# Mutating a minibinder against a response regulator receiver protein

The binder covers a mostly helical surface on a response regulator receiver protein from Calditrichota. Exposed leucine and isoleucine side chains lie beside a patch of phenylalanines and prolines, with polar and charged residues around the rim.

Target sequence: MASILFVDDDTQTLILAKLFMEKEGFIVHGCGDTQKARKVLEKNKIDLIITDVGLPGENGLQFYDWLQTQEAYKNIPVLFVSAHAVGFDEHLTKHRDRFIAKPLFFPDLISRLKKELNL

The starting design is a 90-residue minibinder that meets this surface with three helices and a loop.

Starting sequence: SSERIFRIIIELYSDDNDDDDDVDPNHDDVIDFLKFLKKAVKRYIKWGKRRLKRAKHGSPEKRRKARRFIRELEELLPEVDEELEEMENQ

Predicted complex (target, then binder):
């Protein structure tokens, strides 16, 4: 049973994500910011992270950069969720296939999760 | 007794909180979350229907996914309404 960390400051998005993804057998930890996400990572084994890019304070791209400095977390697959097309950005250029546009079409997101986790 | 949607709201409250005591949302907070969820589900249904319309020349699989998505959202509305009624009757 795979454990997902979903970081998004929109509570409705987190509720819908849990409803759709838990129905498919995922364990879903929802957090509104990256400090709460760090606490989840300390207390739980996380198999994949979904993070909104446009988080207040530390954004999802900065969070990703921090994850890469952490031996325990750097190999966890990360998917980025964004409400708008981004211009030139180093992360978008390097990780284009990991960006998913909002609004979220959960059937496609779930298919992508299964692909990332070899399920 | 609370159902799946109420449980998820409580879990998000617990996961989002610091290492303080497990503080459940109060009764009015849960009602507000349910009202916002209902509005979000309605918006997602509308968006899903537009997505299905744009996919009418797409693959059968893409259309099946859109129809399933819409159906699951439409099935959520009575669950949200039932939880709202239960919460408002306390």
């Amino acid at each position: 049973m795979a454990s997902i960390l979903f970081v998004d400051d929109d509570t409705q998005t987190l509720i819908l994500a849990k409803l759709f993804m838990e129905k498919e057998g995922f364990i879903v930890h929802g957090c509104g910011d990256t400090q709460k996400a760090r606490k989840v990572l300390e207390k739980n084994k996380i198999d994949l992270i979904i993070t909104d890019v446009g988080l207040p304070g530390e954004n999802g791209l900065q969070f990703y950069d921090w994850l890469q400095t952490q031996e325990a977390y750097k190999n966890i697959p990360v998917l980025f969720v964004s409400a708008h097309a981004v211009g030139f950005d180093e992360h978008l250029t390097k990780h284009r296939d990991r960006f998913i546009a909002k609004p979220l079409f959960f059937p496609d997101l779930i298919s992508r999760l299964k692909k990332e986790l070899n399920l | 007794s609370s159902e799946r949607i109420f449980r998820i709201i409580i879990e998000l409250y617990s996961d989002d909180n610091d290492d303080d005591d497990d503080v459940d949302p109060n009764h009015d907070d849960v009602i507000d979350f349910l009202k916002f969820l209902k509005k979000a589900v309605k918006r997602y249904i509308k968006w899903g229907k537009r997505r299905l319309k744009r996919a009418k020349h797409g693959s059968p699989e893409k259309r099946r996914k859109a129809r399933r998505f819409i159906r699951e959202l439409e099935e959520l509305l009575p669950e949200v309404d039932e939880e709202l009624e239960e919460m408002e009757n306390q």

Every structure and effect reported here comes from a computational prediction of the interface, not from measurement. Each round mutates the binder that is currently the running best, and only improvements are carried forward.

## Round 1

Arg51→Phe in helix 2 and Lys65→Tyr in helix 3 replace residues that both touch target Phe105 and form salt bridges with target Asp108. Lys65 also contacts target Pro107 and Ser111. The pair is predicted to destabilize the complex greatly. The binder cannot be placed reliably, so its new contacts are unknown. Removing both positive charges beside an aspartate may be responsible.

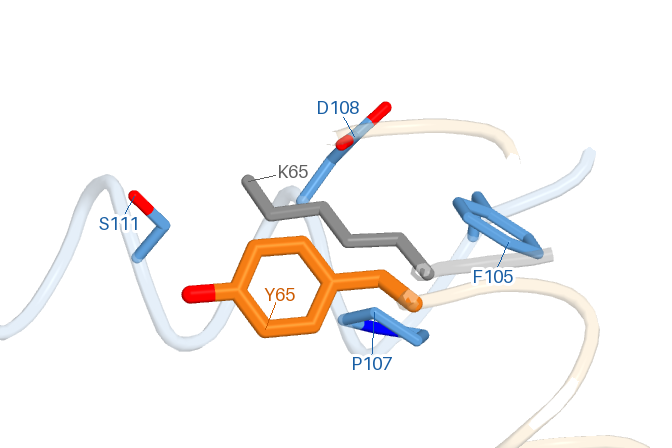
Lys65→Tyr, with the old side chain gray, the new one orange, and target Phe105, Pro107, Asp108 and Ser111 blue. Only one of the repeated predictions is pictured each time, with dashes for its possible hydrogen bonds; the description keeps to bonds found in a majority of the models.

## Round 2

Leu12→Tyr changes a helix 1 residue lying against target Leu14, Ile15, Lys18 and Gly30, while Ala40→Gln changes a helix 2 contact with target Gln12. Relative to the running best, the variant is expected to bind worse. The tyrosine trades target Lys18 for Thr11, the glutamine finds no lasting partner, and binder Leu37 leaves target Ile15 and Leu16. The added bulk may hold the helices off the surface.

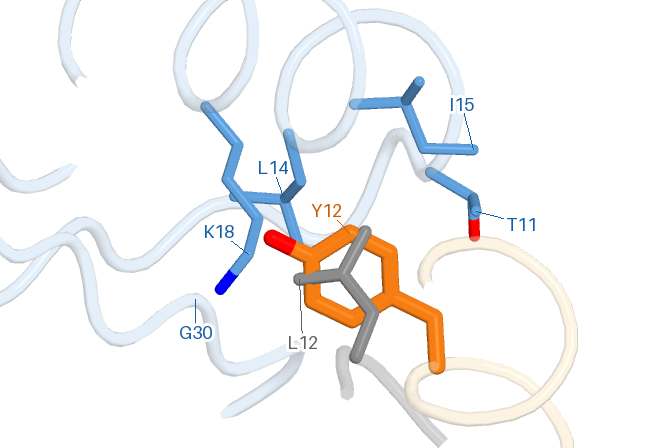
Leu12→Tyr beside target Thr11, Leu14, Ile15, Lys18 and Gly30.

## Round 3

Asn17→Trp and Asp18→Trp alter the loop, where the asparagine grazes target Lys36 and the aspartate pairs with target Lys39. In helix 2, Val41→Leu sits near target Leu16, and Arg51→Tyr replaces a partner of target Phe105 and Asp108. If tested, this variant should come out far behind the running best. None of the new rings holds a contact, and the leucine only brushes the target. Two salt bridges appear to be lost for little return.

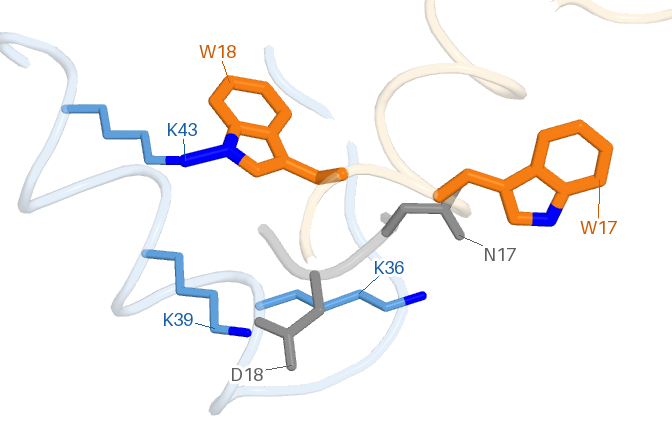
Asn17→Trp and Asp18→Trp with target Lys36, Lys39 and Lys43.

## Round 4

Asp16→Met changes a helix 1 residue with a backbone hydrogen bond to target Lys36, and Arg43→Gln changes a helix 2 residue without a regular partner. The modelled interaction is neither appreciably stronger nor weaker. The methionine skims target Thr11, Leu14, Gly32 and Lys36, and the glutamine skims target Gln12, probably too lightly to matter.

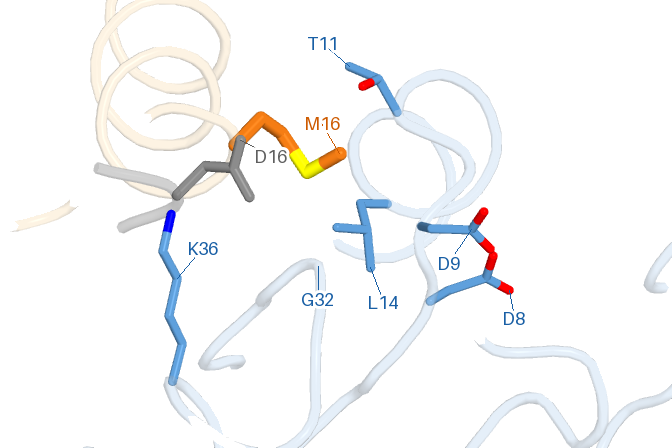
Asp16→Met, with the old binder overlaid on the new pose, near target Thr11, Leu14, Gly32 and Lys36.

## Round 5

In helix 1, Arg4→Leu and Ile5→Val change a firm and a faint contact with target Leu19, and Asp16→Glu lengthens the residue bonded to target Lys36. In helix 2, Tyr44→Phe alters a ring resting on target Leu16 and Pro103. The computed outcome is a much less stable complex. The leucine and glutamate keep the old contacts, but the valine has none, and the ring shifts from target Pro103 to Phe106. Binder Leu37 and Leu76 also lose contacts, suggesting a general loosening.

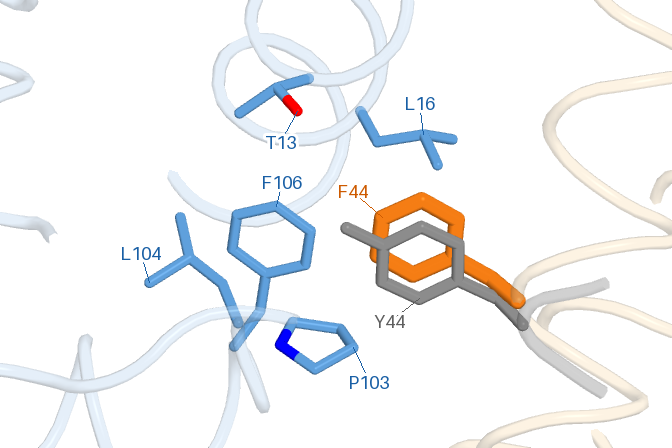
Tyr44→Phe among target Thr13, Leu16, Pro103, Leu104 and Phe106.

## Round 6

Asp16→Met, beside target Lys36, now comes with Leu76→Ile, a helix 3 contact with target Leu19. This variant is predicted to bind about as well as the running best. Both contacts persist, plausibly because a backbone hydrogen bond needs no particular side chain and isoleucine resembles leucine.

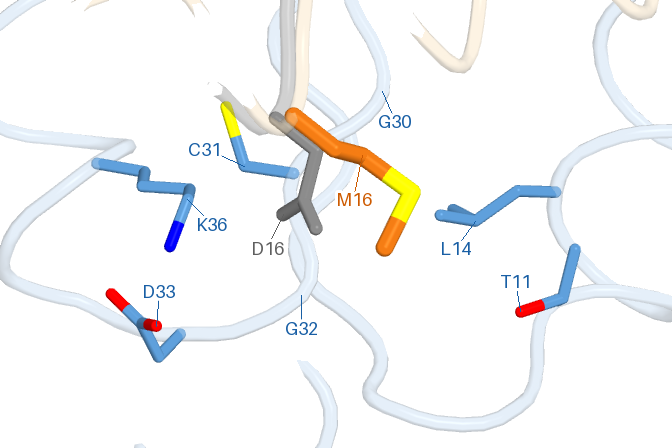
Asp16→Met near target Thr11, Leu14, Gly32 and Lys36.

## Round 7

Ile8→Phe enlarges a helix 1 residue nestled among target Ile15, Lys18 and Leu19, and Ala40→Leu enlarges a neighbour of target Gln12. In a test, the pair would be expected to trail the running best. The phenylalanine keeps the same partners and the leucine adds target Ile15 and Leu16, but binder Arg4 and Leu12 lose contacts. The ring may prop up helix 1 at their expense.

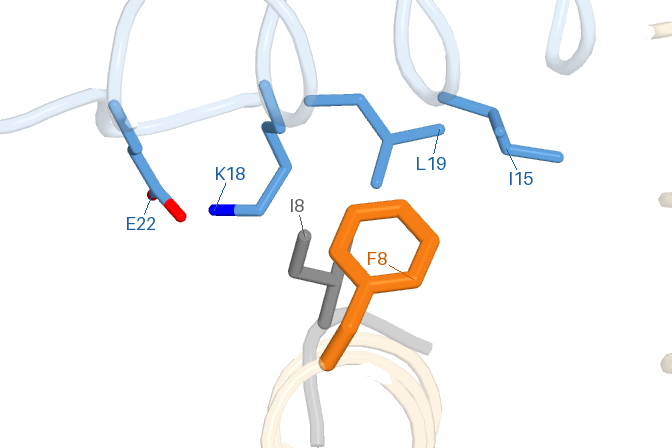
Ile8→Phe with target Ile15, Lys18, Leu19 and Glu22.

## Round 8

Glu11→Asn removes a helix 1 charge that pairs with target Lys18 but lies near the like-charged target Glu22. Leu37→Ile reshapes a helix 2 contact with target Ile15 and Leu16. Together they weaken the predicted interaction. The asparagine holds no contact, and the isoleucine reaches only target Ile15. Any relief from repulsion seems too small to offset the lost salt bridge and packing.

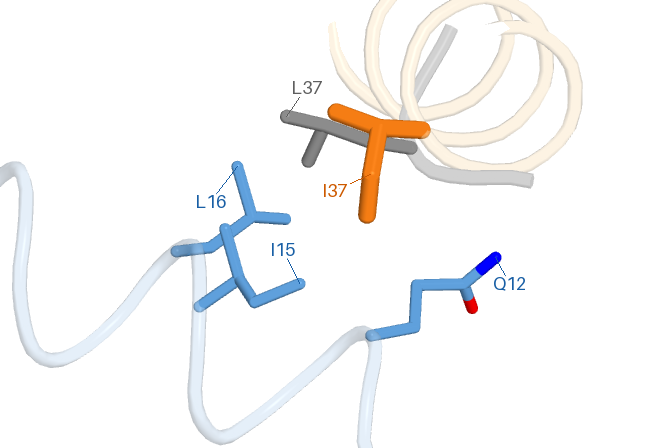
Leu37→Ile facing target Gln12, Ile15 and Leu16.

## Round 9

Leu12→Val shortens the residue against target Leu14, Ile15, Lys18 and Gly30. Trp47→Phe trims the helix 2 ring on target Pro103, Leu104 and Phe105. The pair is predicted to stabilize the complex, and this design becomes the running best. The valine exchanges target Gly30 for Thr11, the phenylalanine retains the tryptophan's partners, and binder Leu37 gains a backbone hydrogen bond to target Gln12. Smaller side chains may let the helices settle closer, though neither mutation is isolated.

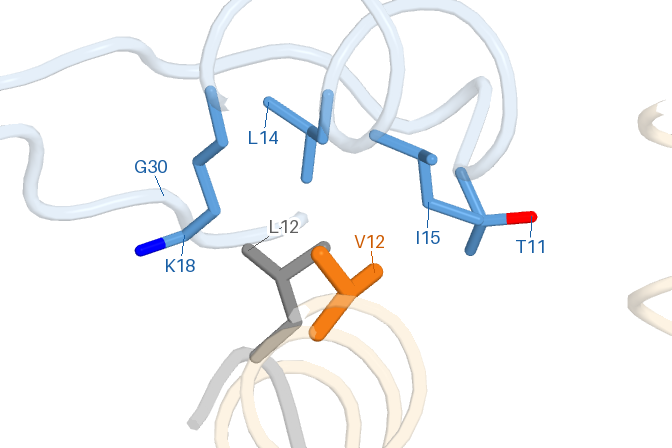
Leu12→Val beside target Thr11, Leu14, Ile15, Lys18 and Gly30.

## Round 10

Phe33→Lys replaces a helix 2 ring that grazes target Thr11, Gln12 and Ile15, and Ala40→Leu returns beside target Gln12. Predicted binding is about the same as for the running best. The lysine touches only lightly, while the new leucine reaches target Leu16 as binder Leu37 loses it. The gains and losses may simply cancel.

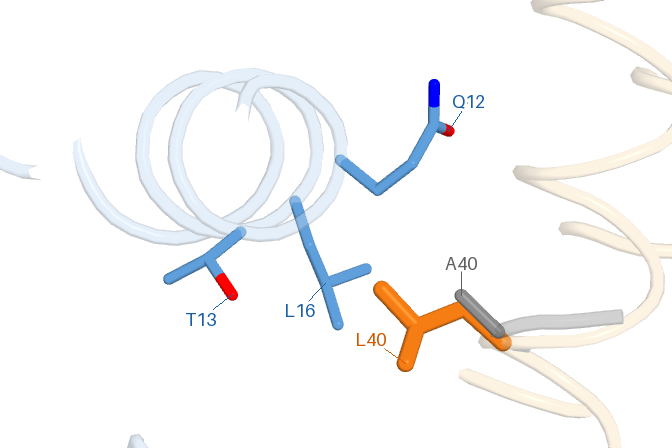
Ala40→Leu facing target Gln12, Thr13 and Leu16.

## Round 11

Ile8→Met changes the residue among target Ile15, Lys18 and Leu19, and Phe36→Tyr adds a hydroxyl to a helix 2 ring on target Gln12. If tested, the variant should fall behind the running best. The tyrosine keeps its partner, but the methionine misses target Ile15, and binder Arg7 loses its salt bridge with target Glu22. A flexible, unbranched chain may seat helix 1 less well.

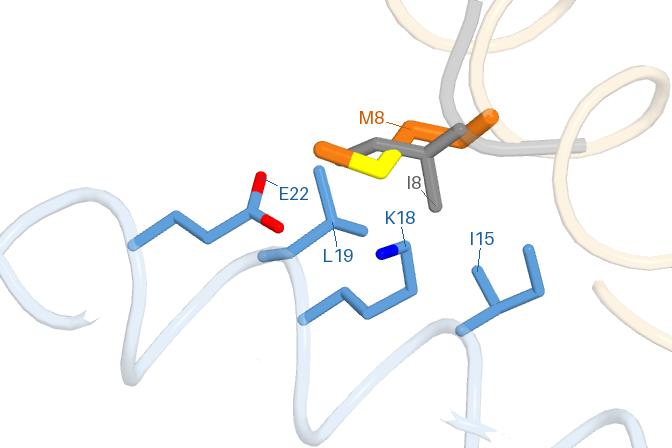
Ile8→Met with target Ile15, Lys18, Leu19 and Glu22.

## Round 12

Ile5→Phe enlarges a residue just reaching target Leu19, and Phe47→Met removes the ring on target Pro103, Leu104 and Phe105. The computed interaction is far weaker. The new phenylalanine rests on target Leu19, but the methionine loses target Leu104, and binder Leu37 gives up its hydrogen bond and its contact with target Leu16. The target loop may prefer a flat ring, although bulk at binder position 5 could also contribute.

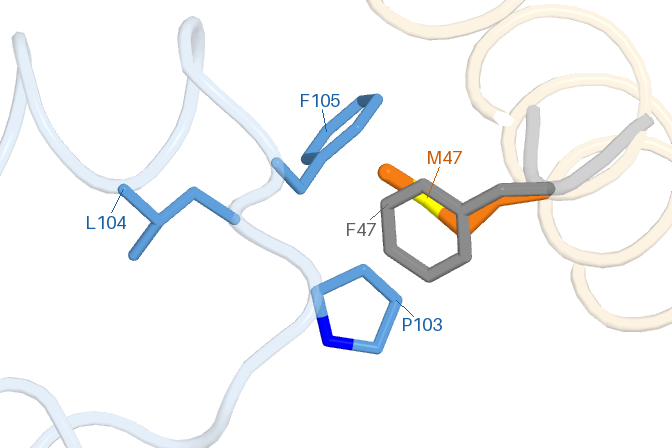
Phe47→Met against target Pro103, Leu104 and Phe105.

## Round 13

Asp19→Tyr alters a loop residue that currently has no stable partner. Glu72→Met replaces a helix 3 residue that touches target Phe20 and pairs with target Lys23. The outcome is a predicted destabilization. The tyrosine stays unengaged, and the methionine touches both old partners but cannot form the salt bridge, which may explain the loss.

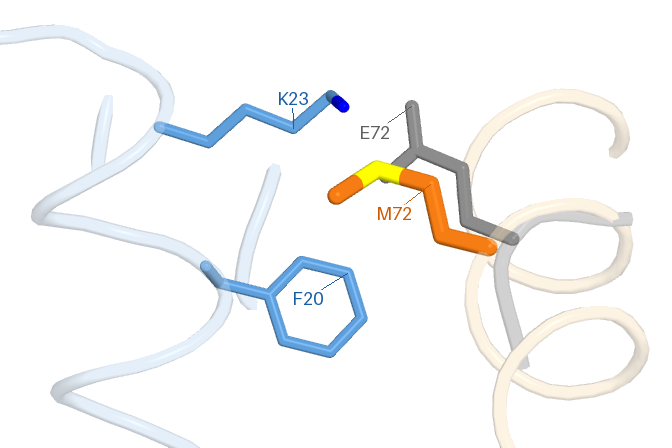
Glu72→Met beside target Phe20 and Lys23.

## Round 14

Arg4→His and Phe36→Ile change contacts with target Leu19 and Gln12, respectively. Relative to the running best, modelled binding is worse. The histidine only skims target Leu19 and Glu22. The isoleucine still meets target Gln12, but binder Leu37 loses its hydrogen bond there. Shorter reach at either mutated position could be the cause.

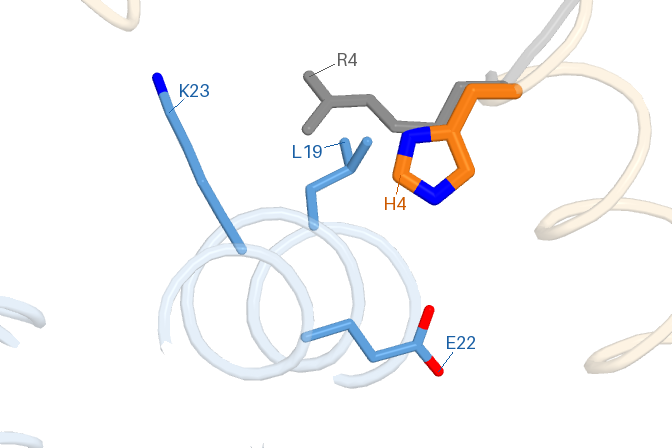
Arg4→His near target Leu19, Glu22 and Lys23.

## Round 15

Ile8→Val trims the residue among target Ile15, Lys18 and Leu19, and Asp16→Met replaces one now contacting target Thr11 and Lys36. Arg51→Lys changes a partner of target Phe105 and Asp108, while Ala66→Ile enlarges a helix 3 residue grazing that same phenylalanine. The variant is expected to come out ahead, and it becomes the running best.

The valine keeps the old partners, and the methionine lies along target Asp9, Thr11 and Gly32. The lysine and isoleucine both meet target Phe105, although the lysine forms no salt bridge. Binder Asp15 gains one with target Lys18. Better packing at both ends of the site is a plausible reason, but no single mutation can take the credit.

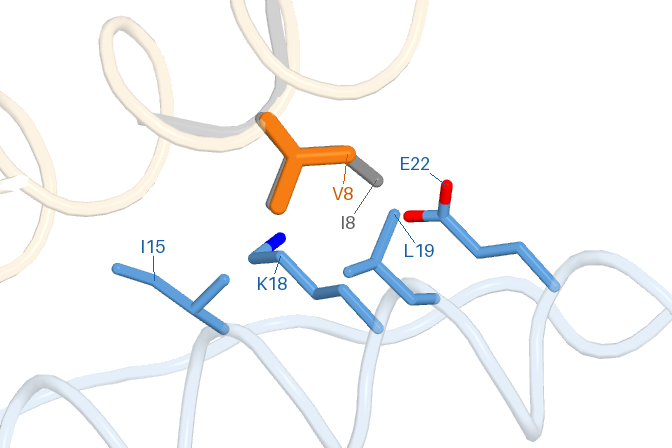
Ile8→Val with target Ile15, Lys18, Leu19 and Glu22.

## Round 16

Asp18→Asn and Phe36→Lys change contacts with target Lys36 and Gln12, respectively. Tyr44→Phe alters the ring on target Leu16, Pro103 and Phe106, and Phe47→Leu removes the one on target Pro103, Leu104 and Phe105. The predicted interaction is weaker. The asparagine's contact fades, the lysine's persists, and the phenylalanine trades target Pro103 for Leu104. The leucine retains only target Pro103, again suggesting that this loop suits an aromatic partner.

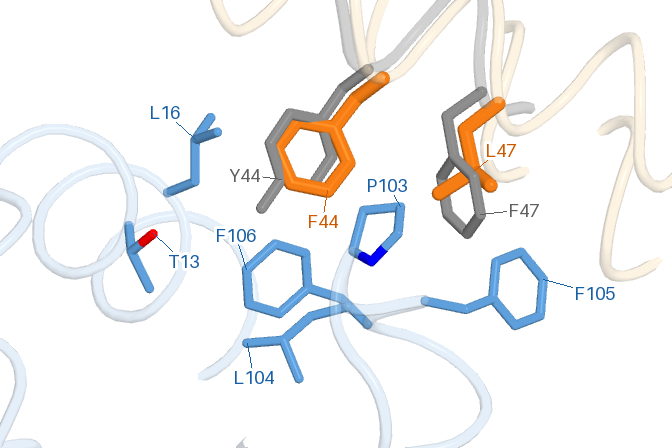
Tyr44→Phe and Phe47→Leu with target Leu16, Pro103, Leu104, Phe105 and Phe106.

## Round 17

Met16→His replaces the chain along target Asp9, Thr11 and Gly32, and Leu37→Tyr enlarges the residue contacting target Gln12, Ile15 and Leu16. The pair is computed to destabilize the complex. The histidine keeps only target Thr11. The tyrosine loses the backbone hydrogen bond and extends to target Leu19, which binder Leu76 no longer touches, so the ring may be displacing useful packing.

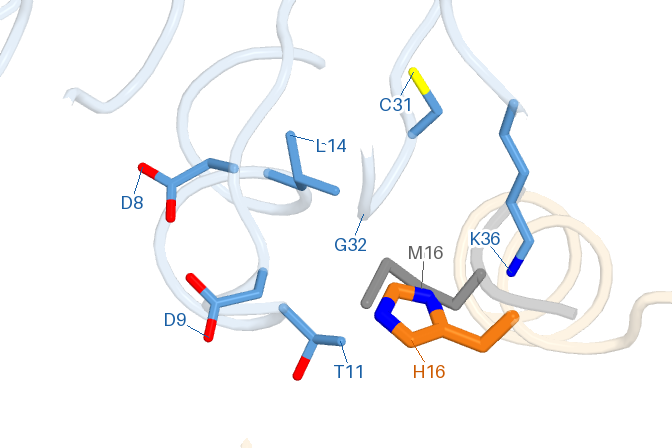
Met16→His near target Asp9, Thr11, Gly32 and Lys36.

## The overall best

The best design comes from round 15 and carries Ile8→Val, Leu12→Val, Asp16→Met, Trp47→Phe, Arg51→Lys and Ala66→Ile. It is predicted to bind far better than the starting design, and its interface is modelled with confidence.

Final sequence: SSERIFRVIIEVYSDMNDDDDDVDPNHDDVIDFLKFLKKAVKRYIKFGKRKLKRAKHGSPEKRRKIRRFIRELEELLPEVDEELEEMENQ

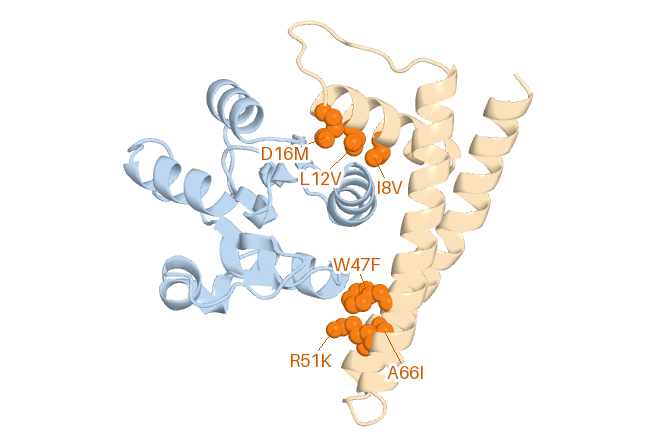
The final complex, with the target pale blue, the binder pale orange, and side chains that differ from the start as orange spheres.

## What this target wants from a binder

Because the mutations come in groups, preferences at single positions are inferences. Along the target helix from Thr11 to Leu19, the predictions favor compact, branched hydrophobic residues: valine at binder positions 8 and 12 and leucine at 37, supported by binder Phe36 and Leu76. Binder position 40 can accept alanine or leucine. Methionine fits at position 16, though it also appears in rounds with no gain.

Over target Pro103 to Phe106, the predictions favor the aromatic rings of binder Tyr44 and Phe47, with binder Ile66 and a lysine or arginine at 51 alongside. Binder Phe69 and Leu73 cover target Phe20 but are never varied. At the rim, the favored design pairs binder Arg7 with target Glu22, binder Glu11 and Asp15 with target Lys18, and binder Lys65 with target Asp108. It also keeps binder Arg4 and Glu72.

The predictions argue against aromatic bulk at binder positions 8, 12 and 37, against losing the ring at 47, and against exchanging charged rim contacts for hydrophobic ones. They tend to favor side chains that fit without costing neighbouring residues their contacts.